Side-chain swaps in a nanobody against a DUF1840 protein

The target is a DUF1840 domain-containing protein from Betaproteobacteria, or possibly one domain of it.

Target sequence: MAALVHFESRIGNLIMFRHHATQLLKIMGLSGEVPSAILPDEISVALSRAREHPSLKDSLKDENKPTNNDNNIDLNTRAKPLFDLLERAKSRNCEVMWR

Starting nanobody (VHH): QVQLQESGGGLVMTGGSLRLSCAVSGRTSDILTMAWFRQAPGKEREFVSGMVWNIPRTYSADSVKDRFTISRDKTKNTVYLQMNSLKPEDTAVYYCAASGLLIARFNQREKNFDYWGQGTQVTVSS

The predicted pose of the binder on its target:
């Protein structure tokens, strides 16, 4: 069963699997609870937390991980659409909510 | 380890004002959110007011948002709750709480806070 999380804002929407959404939210220092929201002035704190997180700083981690499991897609690649949405929401002074 | 110590409680008349303080010590770099909760006799602990540590955004429960103001003094690692226009229903033990999470307006619940002070009694008399 694949649960989805819908990130919604005045300037764009994004849907992703709940597992990935929860992982990224926690990396940003959020609780990962659904539903929830983030306000524009909180976004910079969340993104700063995420940029410093080991899971994202180590985007080229190849320590012999010949995984035939494509579910190990680089976390930075999965995060980019969400971080782009958050950056745009911050610049437009818009909140982002998810359910 | 983070330690929280409240002070400033006491007895005050209806309509009066009181300022609570919360001294924060230990590994304060681990804190993203600070809040005040309160618990009246026979009731569950409820959120009063909170703030994200490094930005000027605050949140308050509807019942107090025009009367109570949370703030902080960066130089003293101290969080305050200024309580104005006090009413008897504000009588409670007030707790300072801290979290290593960025807790936004929908998630200001007791379970999301890991560090708690001992509480300070506020009694508002008629």
């Amino acid at each position: 069963m694949a649960a989805l999380v819908h990130f919604e804002s005045r300037i764009g929407n994004l849907i992703m699997f709940r597992h990935h959404a929860t992982q990224l939210l926690k990396i940003m220092g959020l609780s990962g609870e659904v539903p929830s929201a983030i306000l524009p002035d909180e976004i910079s704190v969340a993104l700063s937390r995420a940029r410093e997180h080991p899971s994202l700083k180590d985007s080229l981690k190849d320590e012999n991980k010949p995984t035939n499991n494509d579910n190990n897609i680089d976390l930075n690649t999965r995060a980019k659409p969400l971080f782009d949405l958050l950056e745009r929401a911050k610049s437009r002074n818009c909140e982002v909510m998810w359910r | 380890q983070v330690q929280l110590q409240e002070s400033g409680g006491g007895l005050v008349m209806t309509g009066g004002s009181l300022r609570l303080s919360c001294a924060v010590s230990g590994r304060t770099s681990d804190i993203l959110t600070m809040a005040w909760f309160r618990q009246a006799p026979g009731k569950e602990r409820e959120f009063v007011s909170g703030m994200v540590w490094n930005i000027p955004r605050t949140y308050s429960a509807d019942s107090v948002k025009d009367r109570f103001t949370i703030s902080r003094d960066k130089t003293k690692n101290t969080v305050y709750l200024q309580m104005n226009s006090l009413k008897p229903e504000d009588t409670a033990v007030y707790y300072c709480a801290a979290s290593g999470l960025l807790i936004a307006r929908f998630n200001q619940r007791e379970k999301n806070f890991d560090y708690w002070g001992q509480g300070t009694q506020v009694t508002v008399s008629s």

The site combines a target loop around Gly29 to Glu33, a strand at Ser36 and Ala37, nearby Leu39, and a helix face from Asp41 to Arg49. All structures and binding outcomes here come from computation, not measurement.

Numbering is sequential along each chain, and residues belong to the binder unless marked as the target's. Each variant is built on and compared with the template, the best design so far.

1. Problem: The starting design has no reliable pose, so the contacts of CDR2 residues Arg57 and Tyr59 are unknown. Is binding impaired by Arg57His with Tyr59Leu? Solution: Yes, predicted binding is impaired, and the template stays. The variant cannot be placed reliably either, so contacts offer no explanation.

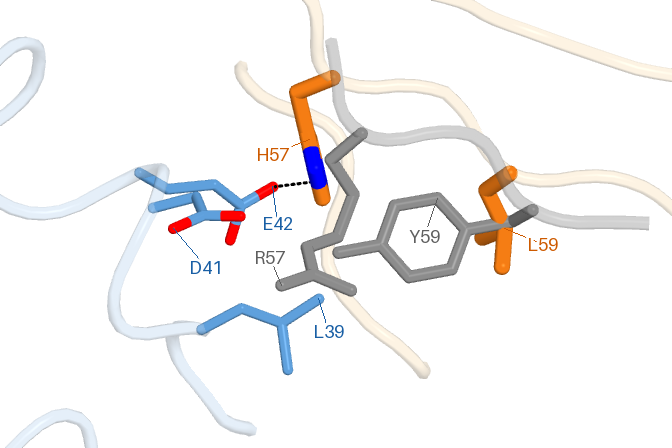
Arg57His and Tyr59Leu near target Leu39, Asp41 and Glu42, with old side chains gray, new ones orange and target residues blue. The close-ups each come from a single predicted structure, whose polar contacts are dashed; some don't hold up in repeat predictions, and the text doesn't count them.

2. Problem: Ile55, also in CDR2, has no assignable partner either. Does Ile55His with Arg57Phe leave binding intact? Solution: No, it impairs modelled binding and is dropped. The pose remains uncertain. Both variants so far remove the charge of Arg57, which may suit the acidic target helix, but neither isolates it.

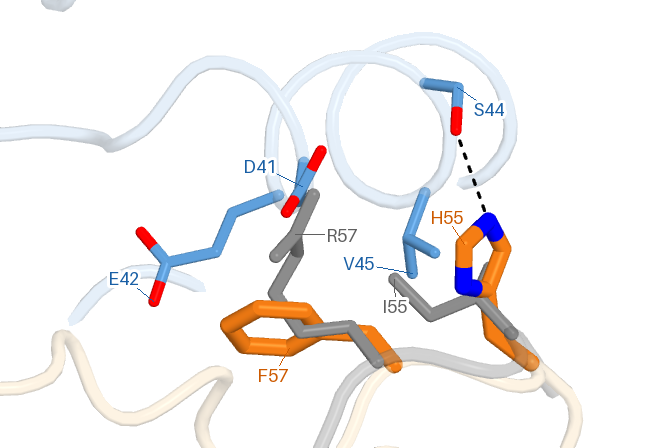
Ile55His and Arg57Phe near target Asp41, Glu42, Ser44 and Val45, with the old binder overlaid on the new pose.

3. Problem: Asn112 in CDR3 has no known contacts. Explain whether the Asn112Leu variant gains or loses affinity. Solution: It loses predicted affinity and is set aside. This position may prefer a polar side chain, though there is no dependable pose to show why.

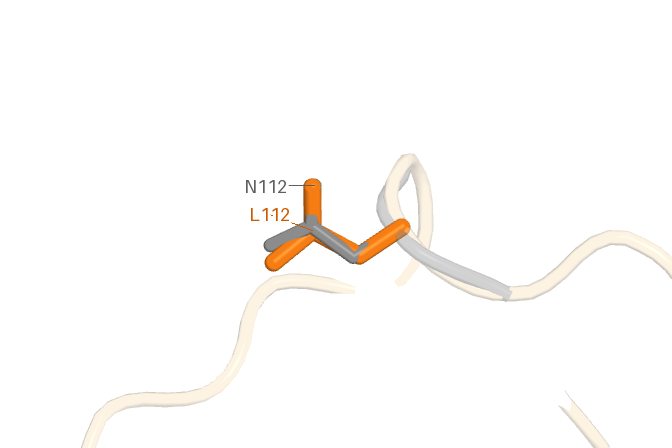
Asn112Leu, with the old binder overlaid on the new pose and no target residue near enough to draw.

4. Problem: Asp30 in CDR1 and Asn107 in CDR3 also lack defined partners. Predict the consequence of Asp30Gly with Asn107Glu for target engagement. Solution: Stronger engagement is predicted, and this becomes the template. A defined pose emerges, in which Glu107 hydrogen-bonds to target Ser31 and Ser36 and rests against target Glu33 and Ser36. Gly30 makes no lasting contact. A carboxylate suits serine hydroxyls and plausibly anchors CDR3, but either swap could contribute.

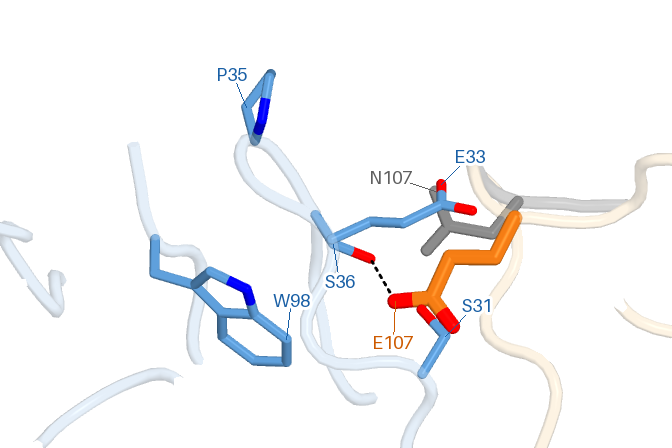
Asn107Glu near target Ser31, Glu33, Pro35, Ser36 and Trp98.

5. Problem: Phe106 lies against target Ser36 and Ala37, while Glu107 bonds to the target serines. Classify binding after Phe106Arg with Glu107Phe as increased, decreased or unchanged. Solution: Predicted binding is greatly decreased, so the template stays. The pose becomes uncertain. Phenylalanine cannot make glutamate's hydrogen bonds, and arginine may be a poor substitute for a ring against the strand.

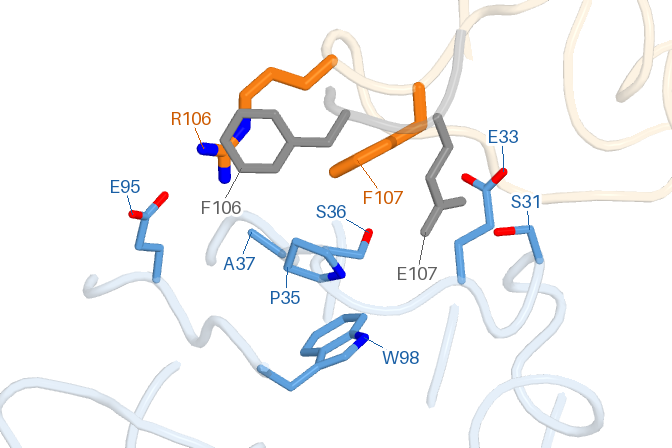
Phe106Arg and Glu107Phe near target Ser31, Glu33, Pro35, Ser36, Ala37, Glu95 and Trp98.

6. Problem: In CDR3, Leu102 nestles against target Leu30, Glu42, Val45 and Ala46 and shares a backbone hydrogen bond with target Gly29. Ile103 has no consistent partner. How does binding shift, if at all, with Leu102Ile and Ile103Leu? Solution: Computed binding shifts sharply upward, and both swaps are kept. Ile102 retains the same partners, and Leu103 grazes target Ser31. Leu32 leaves target Val45, and Tyr59 leaves target Leu39 and Glu42. The altered branching may fit better, but the contacts do not explain so large a gain.

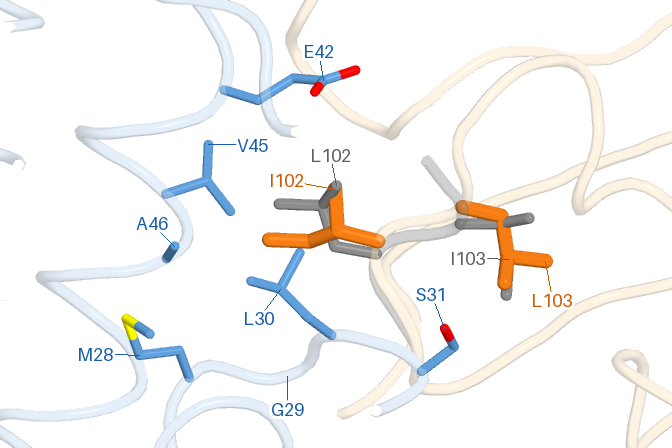
Leu102Ile and Ile103Leu near target Met28, Gly29, Leu30, Ser31, Glu42, Val45 and Ala46.

7. Problem: Asn112 now brushes target Glu33. Is binding impaired by Asn112His? Solution: Not at all; predicted binding is enhanced, and His112 joins the template. It hydrogen-bonds to target Glu33, which also gains a salt bridge from Lys111 and loses its packing against Glu107. Histidine probably reaches the carboxylate better than asparagine, with a hydrogen-bond donor that leucine lacks.

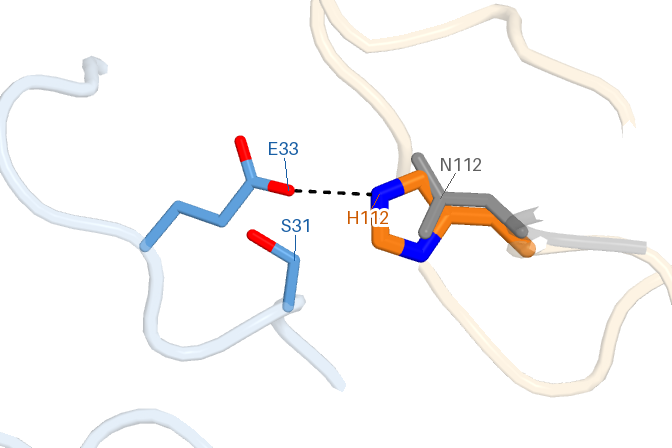
Asn112His near target Ser31 and Glu33.

8. Problem: Lys111 in CDR3 forms a salt bridge with target Glu33. Does Lys111Arg leave binding intact? Solution: No, it severely impairs modelled binding, so lysine stays. Arg111 keeps the bridge, and His112 gains packing against target Glu33. These contacts leave the loss unexplained, although the broader guanidinium group may fit less well.

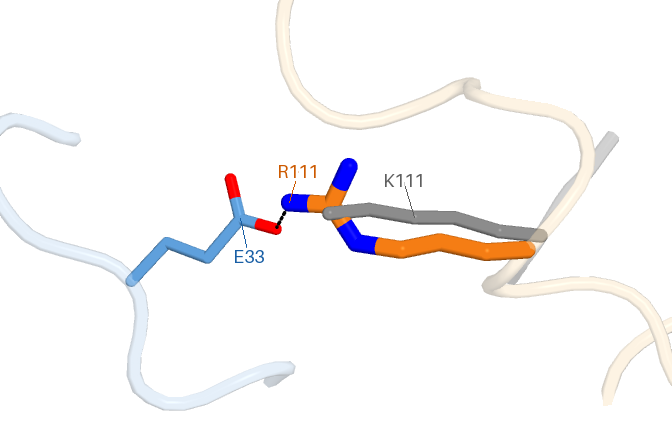
Lys111Arg near target Glu33.

9. Problem: Ser29 in CDR1 skims target Arg49, and Leu103 skims target Ser31. Explain whether Ser29Asn with Leu103Gln gains or loses affinity. Solution: It loses much predicted affinity and is dropped. Asn29 has no stable contact, and Gln103 just reaches target Glu42. Leu32 loses its packing against target Arg49, which may matter. Yet Arg105 gains a salt bridge to target Glu95, and Glu107 escapes the like charge of target Glu33, so the contacts give no clear explanation.

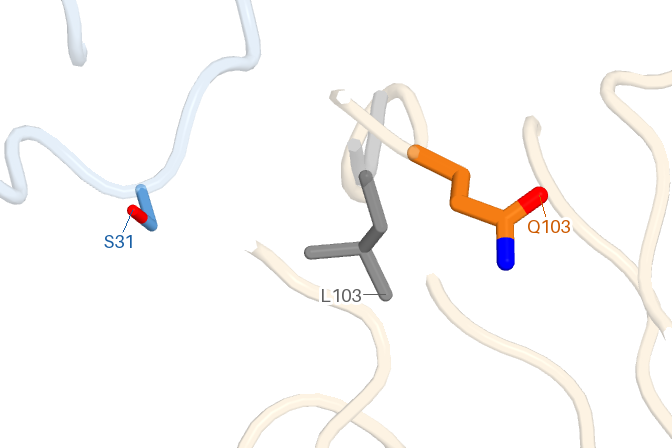
Leu103Gln near target Ser31.

10. Problem: Phe106 rests on target Ser36, and His112 hydrogen-bonds to target Glu33. Predict the consequence of Phe106Ser with His112Asn for engagement. Solution: Weaker engagement is expected, and the template stands. Ser106 has no steady partner, and Asn112 only brushes target Glu33, which loses its bridge to Lys111 and again meets Glu107. This reverses the contact changes of variant 7, a likely cause, though losing the ring may also count.

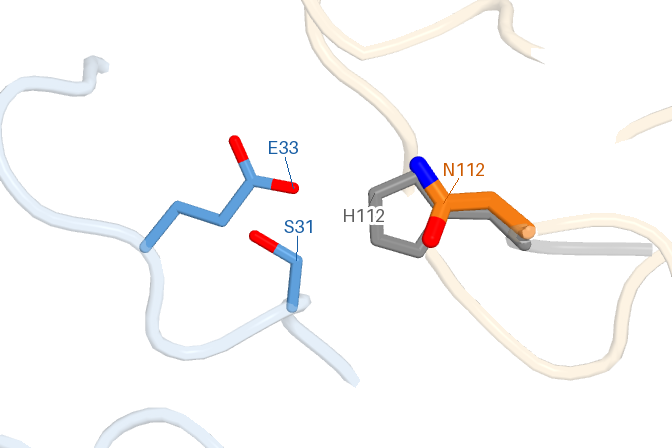
His112Asn near target Ser31 and Glu33.

11. Problem: Leu32 in CDR1 leans on target Arg49, and Arg109 in CDR3 forms a salt bridge with target Glu33. Classify binding after Leu32Asp with Arg109Glu as increased, decreased or unchanged. Solution: Computed binding is greatly decreased, and neither swap is kept. No reliable pose remains. Glu109 probably repels target Glu33, while aspartate gives up leucine's nonpolar surface.

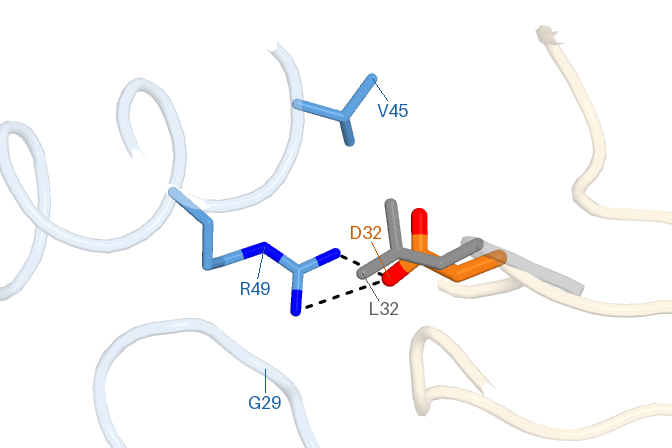
Leu32Asp near target Gly29, Val45 and Arg49.

12. Problem: Leu101 in CDR3 contacts target Ser31, and Ile102 sits between target Leu30 and the helix. How does binding shift, if at all, with Leu101Val and Ile102Val? Solution: Predicted binding shifts steeply downward, and the template stays. The variant has no dependable pose, perhaps because the shorter valines leave gaps in the packing.

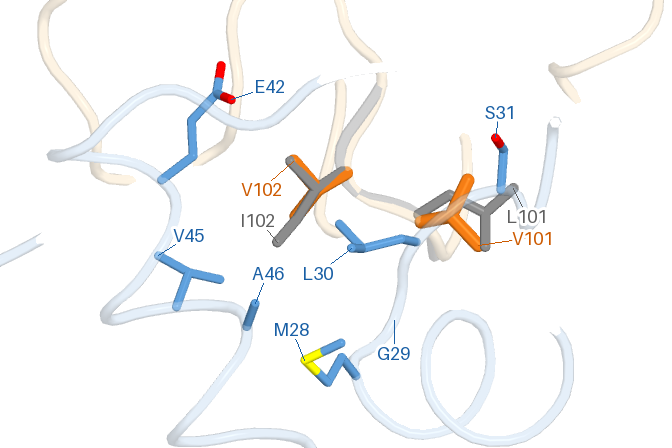
Leu101Val and Ile102Val near target Met28, Gly29, Leu30, Ser31, Glu42, Val45 and Ala46.

13. Problem: Ser29 grazes target Arg49, while Ile102 covers the patch around target Leu30 and Val45. Is binding impaired by Ser29Gln with Ile102Val? Solution: Yes, modelled binding is badly impaired, and the variant is dropped. The pose is again uncertain. Sharing Ile102Val with variant 12 suggests that isoleucine's extra carbon matters, but both variants altering Ser29 also fare poorly.

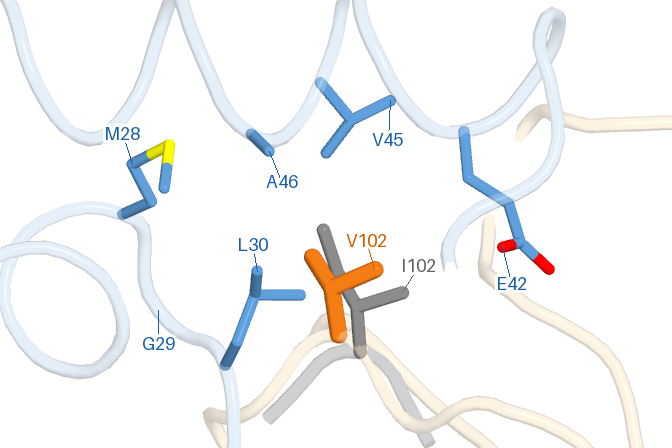
Ile102Val near target Met28, Gly29, Leu30, Glu42, Val45 and Ala46.

14. Problem: Arg109 pairs its charge with target Glu33. Does Arg109Met leave binding intact? Solution: No, it greatly impairs predicted binding, so arginine stays. Met109 hardly reaches target Glu33. Glu107 and His112 gain packing on that residue, its repulsion with Glu107 eases, and Phe106 meets target Ala37. Evidently none of this compensates, which points to the lost salt bridge and agrees with variant 11.

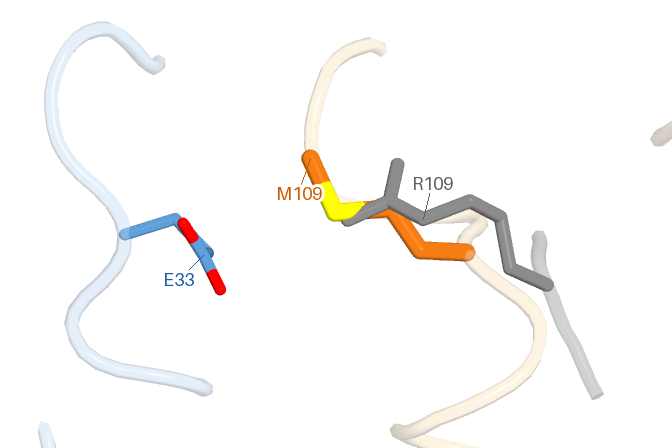
Arg109Met near target Glu33.

15. Problem: Leu32 lies against target Arg49, and Ile55 against target Asp41 and Glu42. Explain whether Leu32Phe with Ile55Leu gains or loses affinity. Solution: It gains predicted affinity and becomes the template. Phe32 covers target Glu42 and Val45, while Leu55 keeps only target Asp41. The Gly100 backbone now hydrogen-bonds to target Arg49, His112 presses on target Glu33, and Leu101 eases off target Ser31. The larger ring may cover the helix better, though neither swap is tested alone.

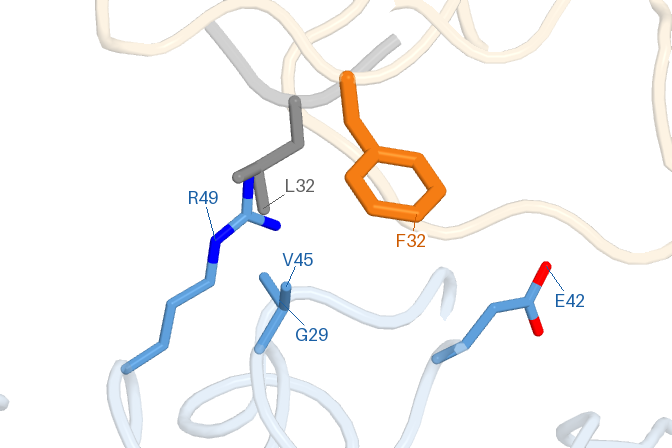
Leu32Phe near target Gly29, Glu42, Val45 and Arg49.

16. Problem: Leu101 lightly touches target Gly29, Leu30, Ser31 and Arg49. Glu107 hydrogen-bonds to target Ser31 and Ser36 while lying against the like-charged target Glu33. Predict the consequence of Leu101Lys with Glu107Gly for engagement. Solution: Much weaker engagement is predicted, and the template stands. The variant cannot be placed reliably. Losing the serine bonds may outweigh any relief from repulsion, and lysine may sit badly near target Arg49.

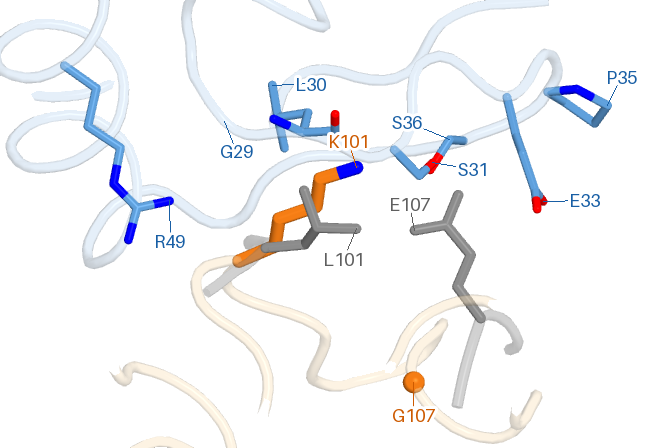
Leu101Lys and Glu107Gly, overlaid on the earlier design's pose, near target Gly29, Leu30, Ser31, Glu33, Pro35, Ser36 and Arg49.

17. Problem: Gly30 brushes target Arg49, and Phe32 rests on target Glu42 and Val45. How does binding shift, if at all, with Gly30Asp and Phe32Tyr? Solution: Computed binding shifts far downward, and neither swap is kept. Asp30 finds no steady partner. Tyr32 contacts target Val45 and Arg49, while Leu55 picks up target Glu42. The hydroxyl may displace the ring, or CDR1 may need glycine's flexibility, which would also fit variant 4.

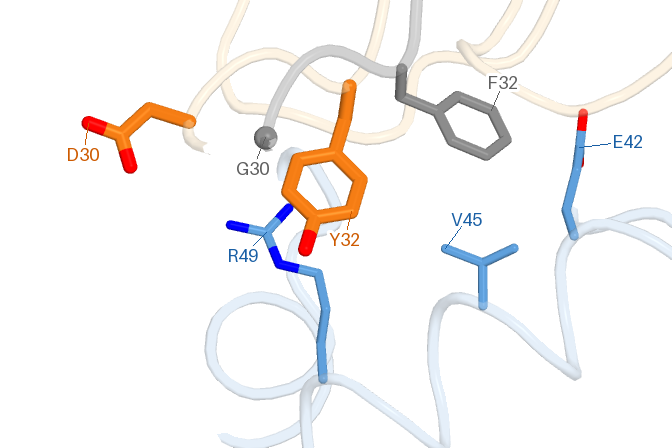
Gly30Asp and Phe32Tyr near target Glu42, Val45 and Arg49.

The best design is variant 15, predicted to bind far better than the start, with a confidently modelled interface. It carries Asp30Gly, Leu32Phe, Ile55Leu, Leu102Ile, Ile103Leu, Asn107Glu and Asn112His.

Final sequence: QVQLQESGGGLVMTGGSLRLSCAVSGRTSGIFTMAWFRQAPGKEREFVSGMVWNLPRTYSADSVKDRFTISRDKTKNTVYLQMNSLKPEDTAVYYCAASGLILARFEQREKHFDYWGQGTQVTVSS

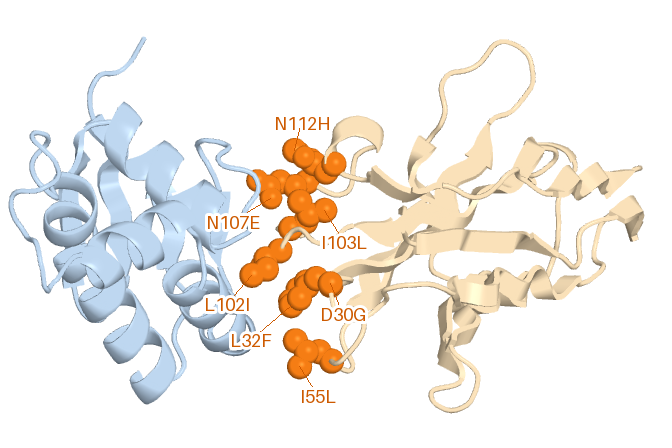
The final complex, with the target pale blue, the binder pale orange and side chains that differ from the start as orange spheres.

The predictions favor a CDR3 that surrounds target Glu33 with positive charge from Arg109 and Lys111 and a hydrogen-bond donor at His112. They also favor a carboxylate at Glu107 for the target serines, a ring at Phe106 against the strand, and nonpolar Ile102 between target Leu30 and the helix, its backbone bonded to target Gly29. Along the helix, Phe32 and Leu55 supply packing, Arg57 forms salt bridges with target Asp41 and Glu42, and the Gly100 backbone holds target Arg49.

Single swaps argue against replacing the charged Arg109 with methionine, exchanging Lys111 even for arginine, or placing leucine at 112. Paired swaps warn, less specifically, against shortening Ile102, replacing Phe106 or Glu107, restoring Asp30, or making binder positions 32 and 103 more polar.